Interviewer: What is the target, and what does the design look like at the outset?

Designer: The target is D-glycero-alpha-D-manno-heptose-1,7-bisphosphate 7-phosphatase from Alteromonadales, possibly one domain of it. Every pose and every change in binding we discuss is computed, not measured.

Target sequence: MLNKGLFLDRDGVINVDKGYVGNVADFEFMDGIFQLIKQFTKLGFIPIIITNQSGIGRGFYTEETFLKLCEWMNSRFAEHDIAPIPVYFCPHHPTDARGEYLADCQCRKPQPGLFFKAAKDYRVDLSQSIMIGDSLRDLEAAEAAGIPVRLWVTEIKQNQIASSCTHSYNTLSEIDPMTIHPNGVGKNA

Starting design, a 65-residue minibinder: MSFFEKVKEYVKEKYKDVEILKIIHMMGIDKIYVVLVTPEAWIIIKFYEEDGNLVGEEKYIPKKQ

Structure prediction before any mutation:
Amino acid sequence: MLNKGLFLDRDGVINVDKGYVGNVADFEFMDGIFQLIKQFTKLGFIPIIITNQSGIGRGFYTEETFLKLCEWMNSRFAEHDIAPIPVYFCPHHPTDARGEYLADCQCRKPQPGLFFKAAKDYRVDLSQSIMIGDSLRDLEAAEAAGIPVRLWVTEIKQNQIASSCTHSYNTLSEIDPMTIHPNGVGKNA
Amino acid sequence: MSFFEKVKEYVKEKYKDVEILKIIHMMGIDKIYVVLVTPEAWIIIKFYEEDGNLVGEEKYIPKKQ
């Protein structure tokens, strides 16, 4: 049977976005992220990280450094009783990257390529899945992937909800997973 | 068998006699990275396919004493 995915951006969702966070010293977890992941997991969602990491392509840190950071991050998840979370990343940039990373690829959000790959790998039904991101690019990629619930977390007050966004929050702690159901809210339909 | 399933089967067979404390999967669009954490080291393996064949490039990184 297919799984429900909780798709998470890294920067601005898991960790505070400081620009090109590639090492432990700069990695600060967002308030409420551990509890939020646990709440969604209890509801049967499988967390999966989808992240643009052009810092690799720009030479600010290496793939090896990033892989070690992800291992460290998962050790912190384990301390909170969270199973290892797979990470899908795009190291490319179309105009500002080095060597093979200089590419107009299908994996850099807002392109949906990594969502499709993750869904195949982890047998995820994207139509029963949720995306949490801090930028409209995240939500646009999730919309293109067919994810119906697209949560935008931003401290900047918004008077209008962009078409790619289905819910808007100032902080992670405002998200109540019990009130958010992809297509399942209308199960009586 | 999918690319990911081939990688999991390969790792399972090759490291069946190694104590593995943690396995982390990280993915690019056409690559799979496996980080195996053992008591002595990180083993980082970069997998890709060439003409449908699985290719793995391994790096052994000892833990500091």
């Amino acid at each position: 049977m297919l799984n429900k995915g909780l798709f998470l951006d890294r920067d601005g969702v898991i960790n505070v976005d400081k620009g090109y966070v590639g090492n432990v010293a700069d990695f600060e977890f967002m308030d409420g992220i551990f509890q939020l992941i646990k709440q969604f997991t209890k509801l049967g969602f499988i967390p999966i990280i989808i992240t643009n990491q052009s810092g690799i392509g720009r030479g600010f840190y290496t793939e090896e450094t990033f892989l070690k950071l992800c291992e460290w991050m998962n050790s912190r998840f384990a301390e909170h009783d969270i199973a290892p979370i797979p990470v899908y990343f795009c190291p490319h940039h179309p105009t500002d990257a080095r060597g093979e990373y200089l590419a107009d690829c299908q994996c850099r959000k807002p392109q949906p390529g990594l969502f499709f790959k993750a869904a195949k790998d982890y047998r995820v039904d994207l139509s029963q899945s949720i995306m949490i991101g801090d930028s409209l690019r995240d939500l646009e990629a999730a919309e293109a992937a067919g994810i119906p619930v697209r949560l935008w977390v931003t401290e900047i007050k918004q008077n209008q909800i962009a078409s790619s966004c289905t819910h808007s929050y100032n902080t992670l702690s405002e998200i109540d997973p019990m009130t958010i159901h992809p297509n399942g809210v209308g199960k009586n339909a | 068998m999918s690319f990911f399933e081939k990688v999991k089967e390969y790792v399972k067979e090759k490291y069946k006699d190694v104590e593995i404390l943690k396995i982390i999967h990280m993915m690019g669009i056409d690559k799979i990275y496996v980080v195996l954490v053992t008591p002595e080291a990180w083993i980082i393996i970069k997998f890709y396919e060439e003409d449908g064949n699985l290719v793995g490039e391994e790096k052994y990184i000892p833990k500091k004493q």

Interviewer: How does that binder sit?

Designer: Its first strand runs beside a target strand, with backbone hydrogen bonds from the binder's His25 and Met27 to the target's Val87 and Phe89. Nearby, the binder's Met26 rests on the target's Leu67, Cys70 and Phe89. The binder's Phe4, on its helix, meets the target's Asp121 and Tyr122. Around the edge, the binder's Lys22 and Lys59 form salt bridges with the target's Glu71 and Glu64, and its Tyr33 hydrogen-bonds to the target's Glu63. This design serves as the reference to begin with.

Interviewer: The first swap is methionine in place of Gly28. Is it predicted to bind the target better or worse than the reference?

Designer: Gly28, on the first strand, only grazes the target's Phe89, Leu114 and Lys117. The swap is predicted to bind better, so this design becomes the reference. Met28 now lies against the target's Phe89 and Pro91, and the neighbouring Ile29 gains contact with the target's Lys117. The likely reason is that a greasy side chain covers a greasy patch that glycine leaves open.

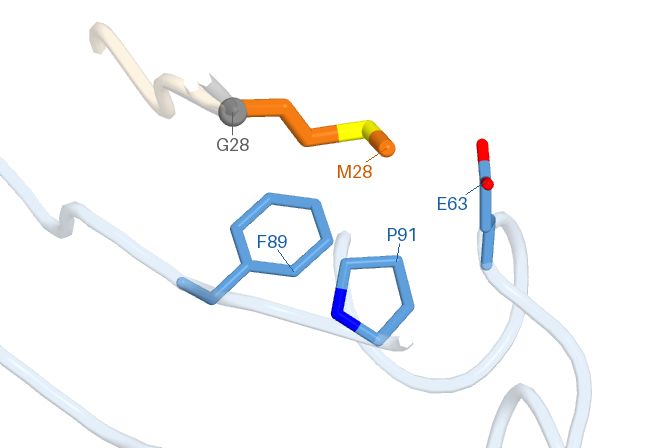
Close-up of methionine in place of Gly28, with the old residue gray, the new one orange and the target's Glu63, Phe89 and Pro91 blue. Each close-up shows one of several predicted models, with close polar atoms joined by dashes; only those that persist from model to model count as bonds in the text.

Interviewer: Next, three swaps together: proline in place of His25, glycine in place of Met28 and proline in place of Ile29. Is this design a poorer binder than the reference?

Designer: His25 holds a backbone hydrogen bond with the target's Val87, Met28 covers Phe89 and Pro91, and Ile29 nestles among Cys107, Gly113, Leu114 and Lys117. Yes, it is a much poorer binder by prediction, and the reference stands. The Val87 hydrogen bond is gone, Gly28 has only faint contacts, and Pro29 touches the target's Pro91, His92 and Cys107. Proline has no backbone N-H to offer, which may explain the lost bond, but the three swaps can't be separated.

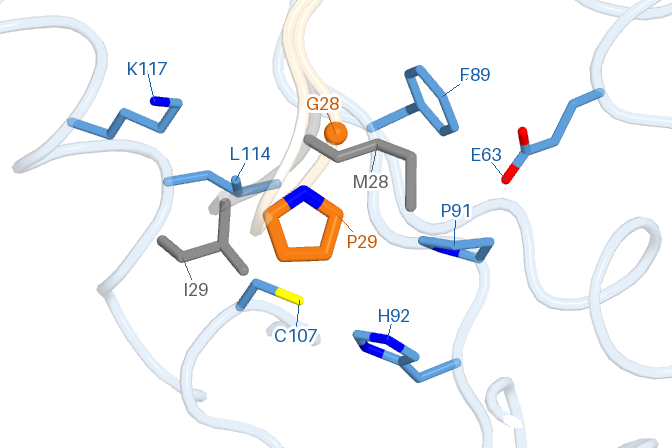
Close-up of glycine in place of Met28 and proline in place of Ile29, with the target's Glu63, Phe89, Pro91, His92, Cys107, Leu114 and Lys117.

Interviewer: Now leucine in place of Ile32. Is it expected to strengthen or weaken binding?

Designer: Ile32, on the second strand, has only a glancing contact with the target's Lys117. The swap is predicted to weaken binding, and by a large margin, so the reference is unchanged. Leu32 has no lasting contact with the target. Losing so slight a touch doesn't account for a drop that large, and the contacts offer no other explanation.

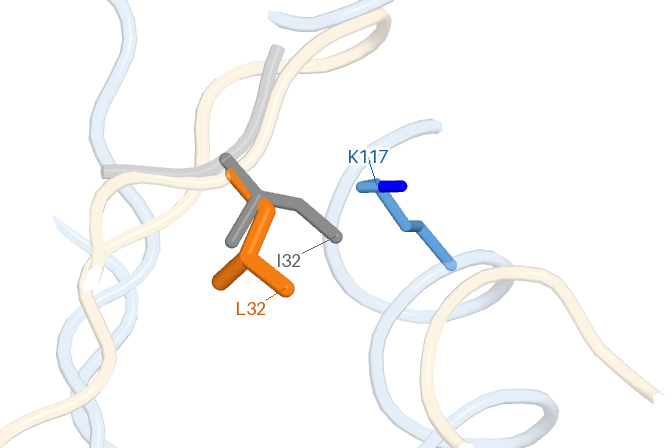
Close-up of leucine in place of Ile32, with the target's Lys117.

Interviewer: Glutamine in place of Glu5, on the helix. How would you characterise its effect?

Designer: Glu5 lies loosely near the target's Arg123. The effect is neutral: predicted binding is about the same, and the reference stays. Gln5 makes no steady contact. The swap removes a negative charge near an arginine, but the original contact was so weak that there was probably little to lose.

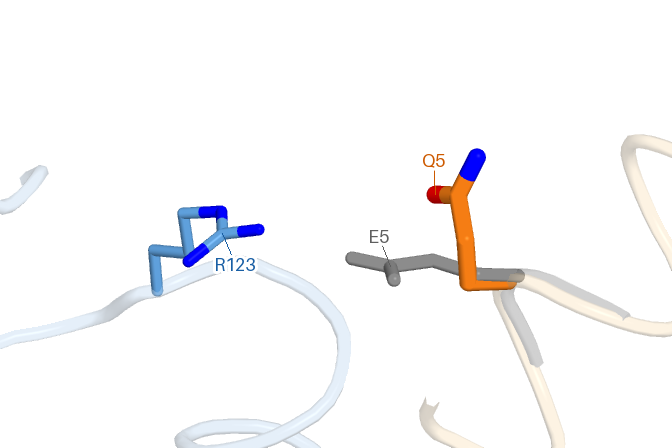
Close-up of glutamine in place of Glu5, with the target's Arg123.

Interviewer: Another set of three: serine in place of Phe4, tryptophan in place of Glu5 and threonine in place of Ile44. True or false: this is predicted to boost affinity for the target?

Designer: Phe4 sits on the target's Asp121 and Tyr122, Glu5 is near Arg123, and Ile44, on the third strand, leans on Leu67. False; predicted affinity goes down sharply, and the reference is kept. Neither Ser4 nor Trp5 has a steady contact, and Thr44 only skims Leu67. The binder's Ser2 and Phe3 pick up contacts around the target's Lys120 and Asp121, while its Lys22, Met27 and Tyr33 each lose one. Losing the aromatic ring at position 4 probably hurts, though the trio doesn't isolate it.

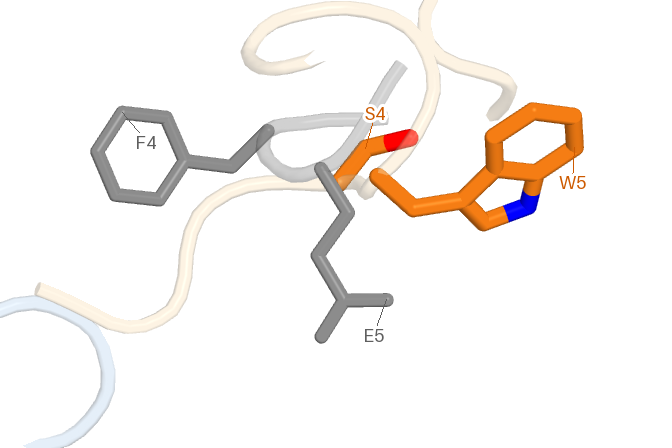
Close-up of serine in place of Phe4 and tryptophan in place of Glu5, the old binder laid onto the new pose, with no target residue close enough to be drawn.

Interviewer: Take aspartate in place of Met27, alone. Better or worse than the reference?

Designer: Met27 is central. Its backbone bonds to the target's Val87 and Phe89, and its side chain covers Tyr88, Lys117 and Tyr122. The swap is predicted to be far worse, and the reference remains. Asp27 keeps the backbone bonds and adds a hydrogen bond to the target's Tyr88, but it sits near the target's Asp121. Two negative charges close together, in place of a greasy contact, are the likely problem.

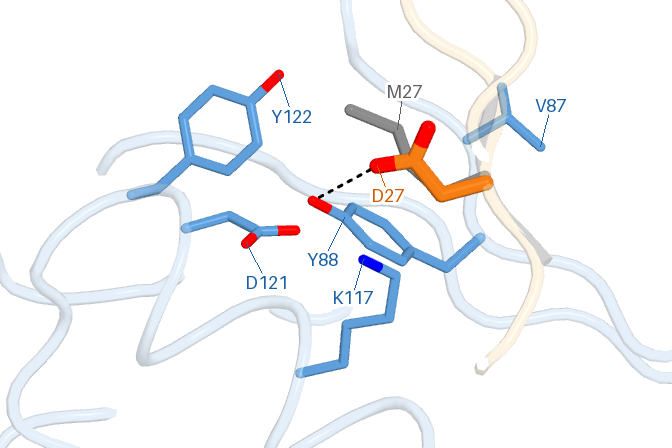
Close-up of aspartate in place of Met27, with the target's Val87, Tyr88, Lys117, Asp121 and Tyr122.

Interviewer: Histidine in place of Ile29. Is it a poorer binder than the reference?

Designer: Ile29, in the loop after the first strand, touches the target's Cys107, Gly113, Leu114 and Lys117. Yes, a poorer binder, according to the model, so the reference holds. His29 keeps only the Cys107 contact. A more polar ring probably suits this small greasy pocket less well than isoleucine.

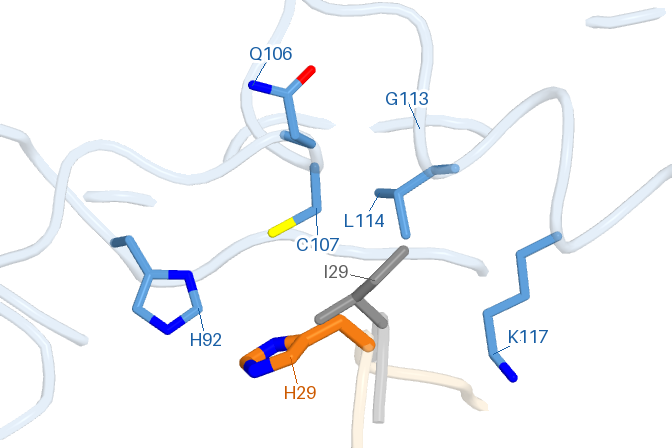
Close-up of histidine in place of Ile29, with the target's His92, Gln106, Cys107, Gly113, Leu114 and Lys117.

Interviewer: Isoleucine in place of Met26. Which way is predicted binding expected to move?

Designer: Met26 rests on the target's Leu67 and Cys70. Up, most likely: the swap is predicted to improve binding, and this design is the new reference. Ile26 keeps both contacts and adds the target's Phe89, while the binder's Met27 and Tyr33 each give up one. A compact, branched side chain may simply fill this greasy spot better.

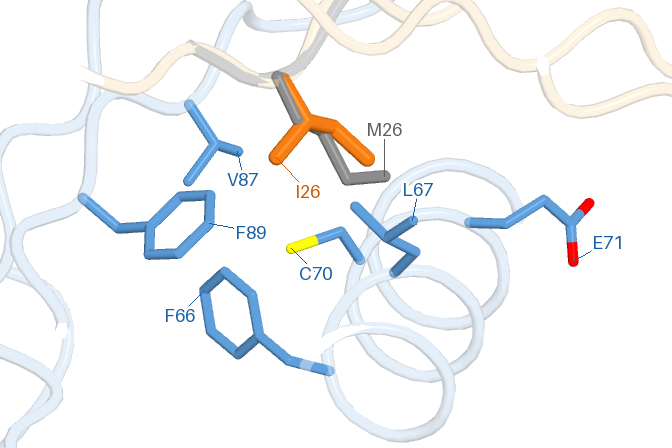
Close-up of isoleucine in place of Met26, with the target's Phe66, Leu67, Cys70, Glu71, Val87 and Phe89.

Interviewer: Back to position 27, with leucine in place of Met27. What is the effect?

Designer: In the new reference, Met27 keeps its two backbone bonds and covers the target's Tyr88. The effect is neutral, with predicted binding essentially unaltered, and the reference doesn't change. Leu27 makes the same contacts. Both side chains are greasy and similar in size, which probably explains the tie.

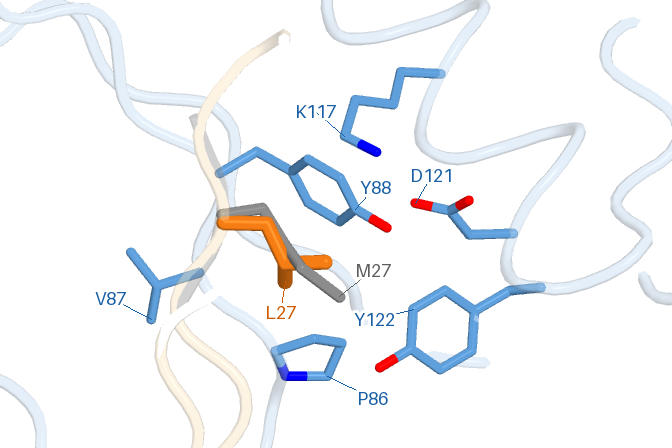
Close-up of leucine in place of Met27, with the target's Pro86, Val87, Tyr88, Lys117, Asp121 and Tyr122.

Interviewer: Lysine in place of Phe4, on the helix. True or false: it is predicted to boost affinity?

Designer: Phe4 lies against the target's Asp121 and Tyr122. False; affinity is predicted to go down, and the reference stays. Lys4 still touches both residues, and its side chain hydrogen-bonds to the backbone of Asp121. Elsewhere, the binder's His25 loses a hydrogen bond to the target's Tyr122. Lysine lacks the aromatic face that phenylalanine offers Tyr122, and the new bond seemingly doesn't make up for that.

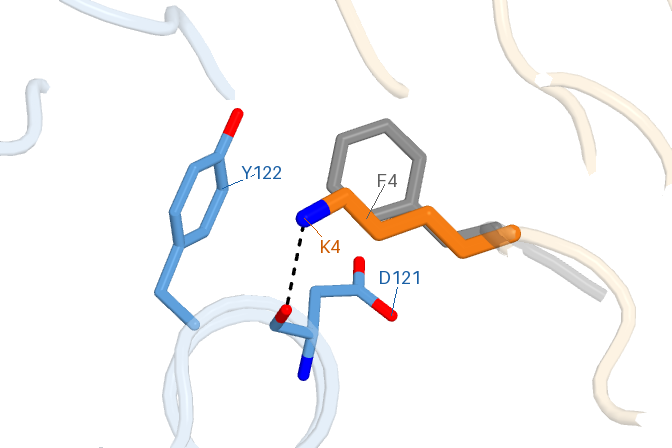
Close-up of lysine in place of Phe4, with the target's Asp121 and Tyr122.

Interviewer: Three charged swaps: aspartate in place of Ile26, arginine in place of Met27 and arginine in place of Lys59. Better or worse?

Designer: Ile26 covers the target's Leu67, Cys70 and Phe89, Met27 covers Tyr88, and Lys59 pairs with Glu64. The design is predicted to be far worse, so the reference is untouched. The model finds no reliable pose, so there are no new contacts to read. Charges at two greasy central positions are the probable cause, though no single swap can be blamed.

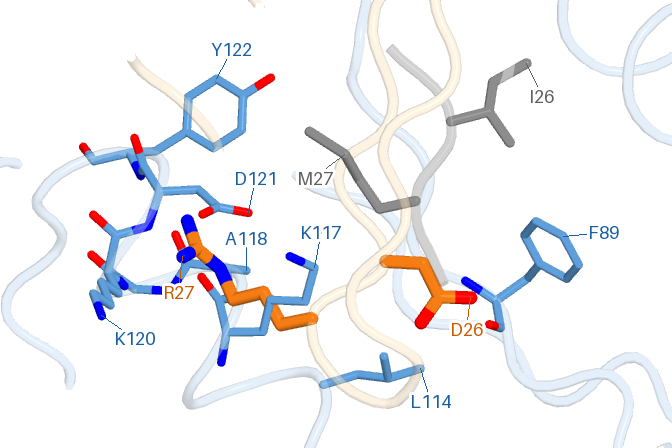
Close-up of aspartate in place of Ile26 and arginine in place of Met27, the variant laid onto the earlier design's pose, with the target's Phe89, Leu114, Lys117, Ala118, Ala119, Lys120, Asp121 and Tyr122.

Interviewer: Aspartate in place of Met27 again, now beside Ile26. Is it a poorer binder than this reference?

Designer: Met27 still has its backbone bonds to the target's Val87 and Phe89 and its contact with Tyr88. Yes, a far poorer binder by prediction, and the reference is retained. This time the placement itself is unreliable, so the contacts say nothing. A negative charge in place of a greasy side chain remains the likeliest trouble.

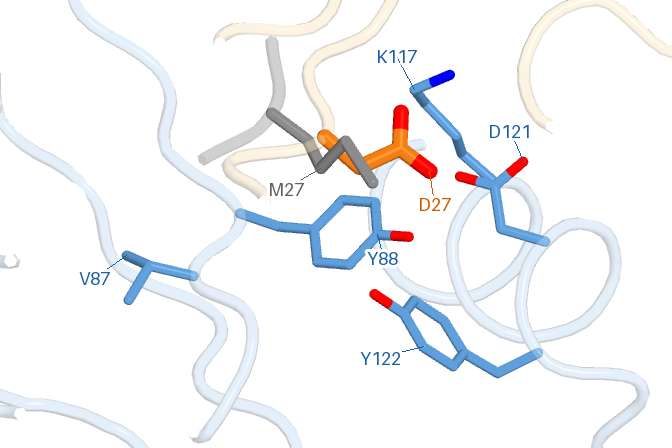
Close-up of aspartate in place of Met27, the variant laid onto the earlier design's pose, with the target's Val87, Tyr88, Lys117, Asp121 and Tyr122.

Interviewer: Now tyrosine in place of His25, methionine in place of Val35 and valine in place of Ile44. Is predicted binding expected to rise or fall?

Designer: His25 has its backbone bond to the target's Val87 plus a hydrogen bond to Tyr122, Val35 touches Glu71, and Ile44 brushes Leu67. Neither; the swaps are predicted to leave binding about the same, and the reference carries on. Tyr25 keeps the backbone bond but not the one to Tyr122, Met35 adds Leu67, and Val44 still brushes Leu67. The gain and the loss may offset each other.

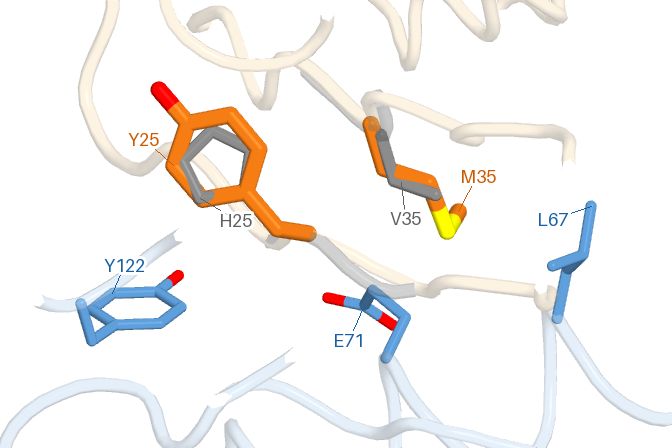
Close-up of tyrosine in place of His25 and methionine in place of Val35, with the target's Leu67, Glu71 and Tyr122.

Interviewer: Leucine in place of Lys8, tyrosine in place of His25 and methionine in place of Ile26. What do they do together?

Designer: Lys8 has no steady contact, His25 bonds to the target's Val87 and Tyr122, and Ile26 covers Leu67, Cys70 and Phe89. The effect is unfavourable: predicted binding suffers, and the reference stays. Leu8 touches nothing steadily, Tyr25 loses the Tyr122 bond, and Met26 trades Phe89 for Val87. Methionine may fit less well at 26, but the grouping leaves that unproven.

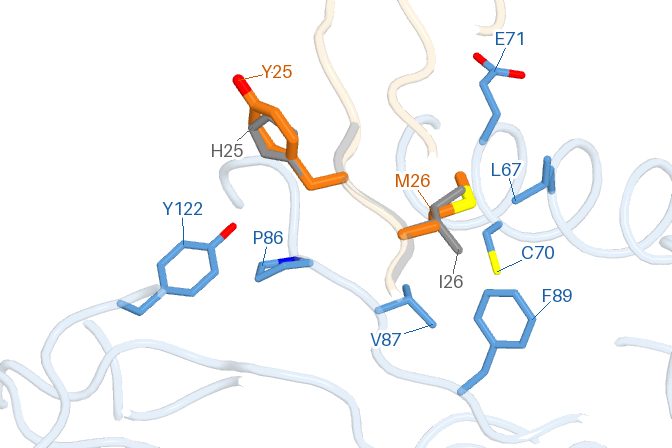
Close-up of methionine in place of Ile26 and tyrosine in place of His25, with the target's Leu67, Cys70, Glu71, Pro86, Val87, Phe89 and Tyr122.

Interviewer: Phenylalanine in place of Lys22, glutamine in place of Ile24 and phenylalanine in place of Met28. True or false: predicted affinity goes up?

Designer: Lys22 has its salt bridge with the target's Glu71, a hydrogen bond to Ser75 and contact with Pro84. Ile24 touches Glu71 and Asn74, and Met28 touches Glu63, Phe89 and Pro91. False; predicted affinity falls a long way, and the reference is kept. Phe22 covers Asn74, Ser75 and Pro84, Gln24 hydrogen-bonds to the backbone of Cys70 and Glu71, and Phe28 reaches His92. Losing the positive charge opposite Glu71 is a plausible cause, but the swaps came together.

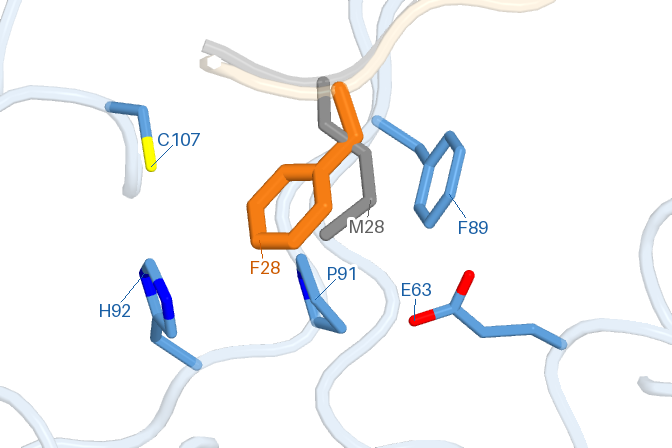
Close-up of phenylalanine in place of Met28, with the target's Glu63, Phe89, Pro91, His92 and Cys107.

Interviewer: Aspartate in place of Tyr33, on the second strand. Better or worse?

Designer: Tyr33 hydrogen-bonds to the target's Glu63 and covers Leu67. The swap is modelled as far worse, so the reference remains. Asp33 still touches Leu67 but now faces Glu63 with a matching negative charge. That repulsion, plus the lost hydrogen bond, likely explains the drop.

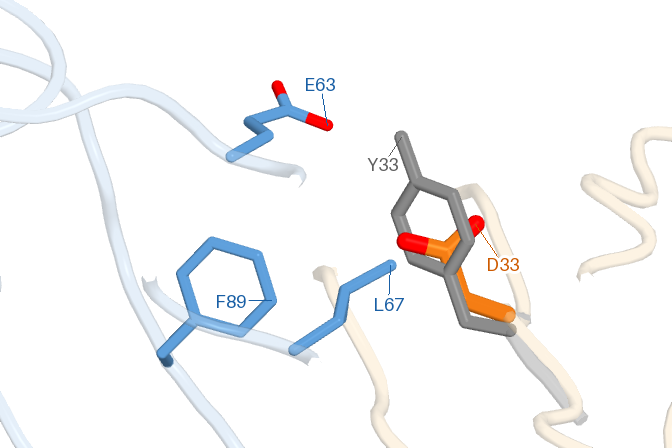
Close-up of aspartate in place of Tyr33, with the target's Glu63, Leu67 and Phe89.

Interviewer: Arginine in place of Lys22, threonine in place of Ile23 and serine in place of Ile24. Is this a poorer binder than the reference?

Designer: Lys22 has the contacts just described, Ile23 grazes the target's Pro84, and Ile24 touches Glu71 and Asn74. No, it is a better binder by prediction, and it becomes the reference. Arg22 keeps the Glu71 salt bridge and contacts Asn74, Ser75 and Pro84, Thr23 still grazes Pro84, and Ser24 hydrogen-bonds to Glu71 and Asn74. Polar side chains probably suit this polar edge, though the three can't be ranked.

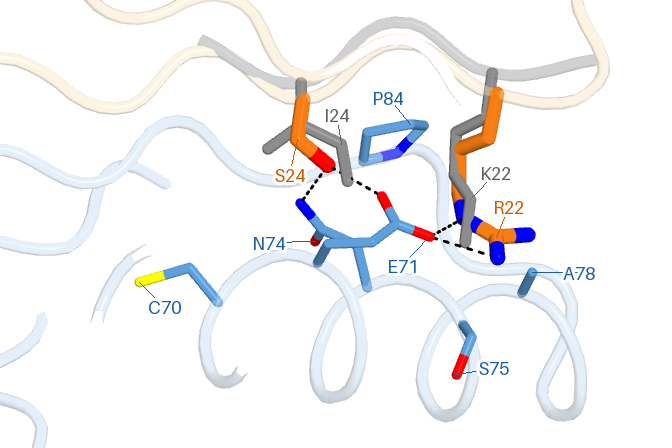
Close-up of arginine in place of Lys22 and serine in place of Ile24, with the target's Cys70, Glu71, Asn74, Ser75, Ala78 and Pro84.

Interviewer: Where does that leave the best design?

Designer: That last design is the overall best, predicted to bind far better than the start. It carries Arg22, Thr23, Ser24, Ile26 and Met28.

Final design: MSFFEKVKEYVKEKYKDVEILRTSHIMMIDKIYVVLVTPEAWIIIKFYEEDGNLVGEEKYIPKKQ

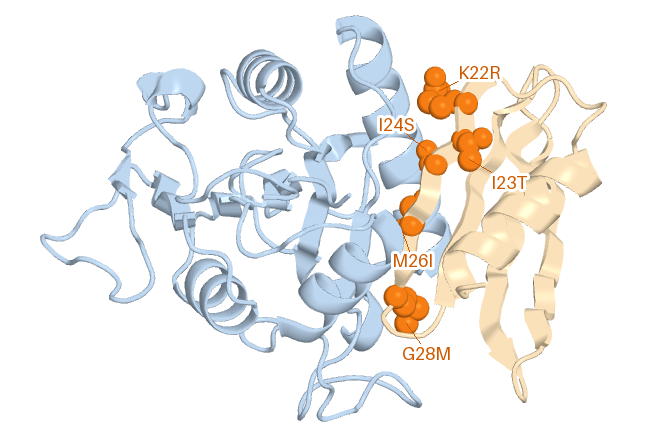
The whole final complex, target pale blue and binder pale orange, with the side chains that differ from the start as orange spheres.

Interviewer: What does this target want from a binder?

Designer: The predictions favor a greasy centre on the first strand. Position 26 does best with isoleucine, 27 accepts methionine or leucine, and 28 gains from methionine over glycine. Aspartate at 27 fares badly in the model both times; charge at 26 is seen only in a failed group, so that warning is softer. Isoleucine suits the pocket at 29 better than histidine.

Around that centre, the predictions favor an aromatic ring at 4, against the target's Tyr122, and tyrosine at 33, where a negative charge would face Glu63. At 22, a positive charge opposite Glu71 looks valuable, and at 24 a small polar residue looks promising, but both rest on grouped swaps. Keep the backbone pairing at 25 and 27, and avoid proline there as a precaution. Leave Ile32 alone too: its swap costs a lot in the model, for reasons the contacts don't show.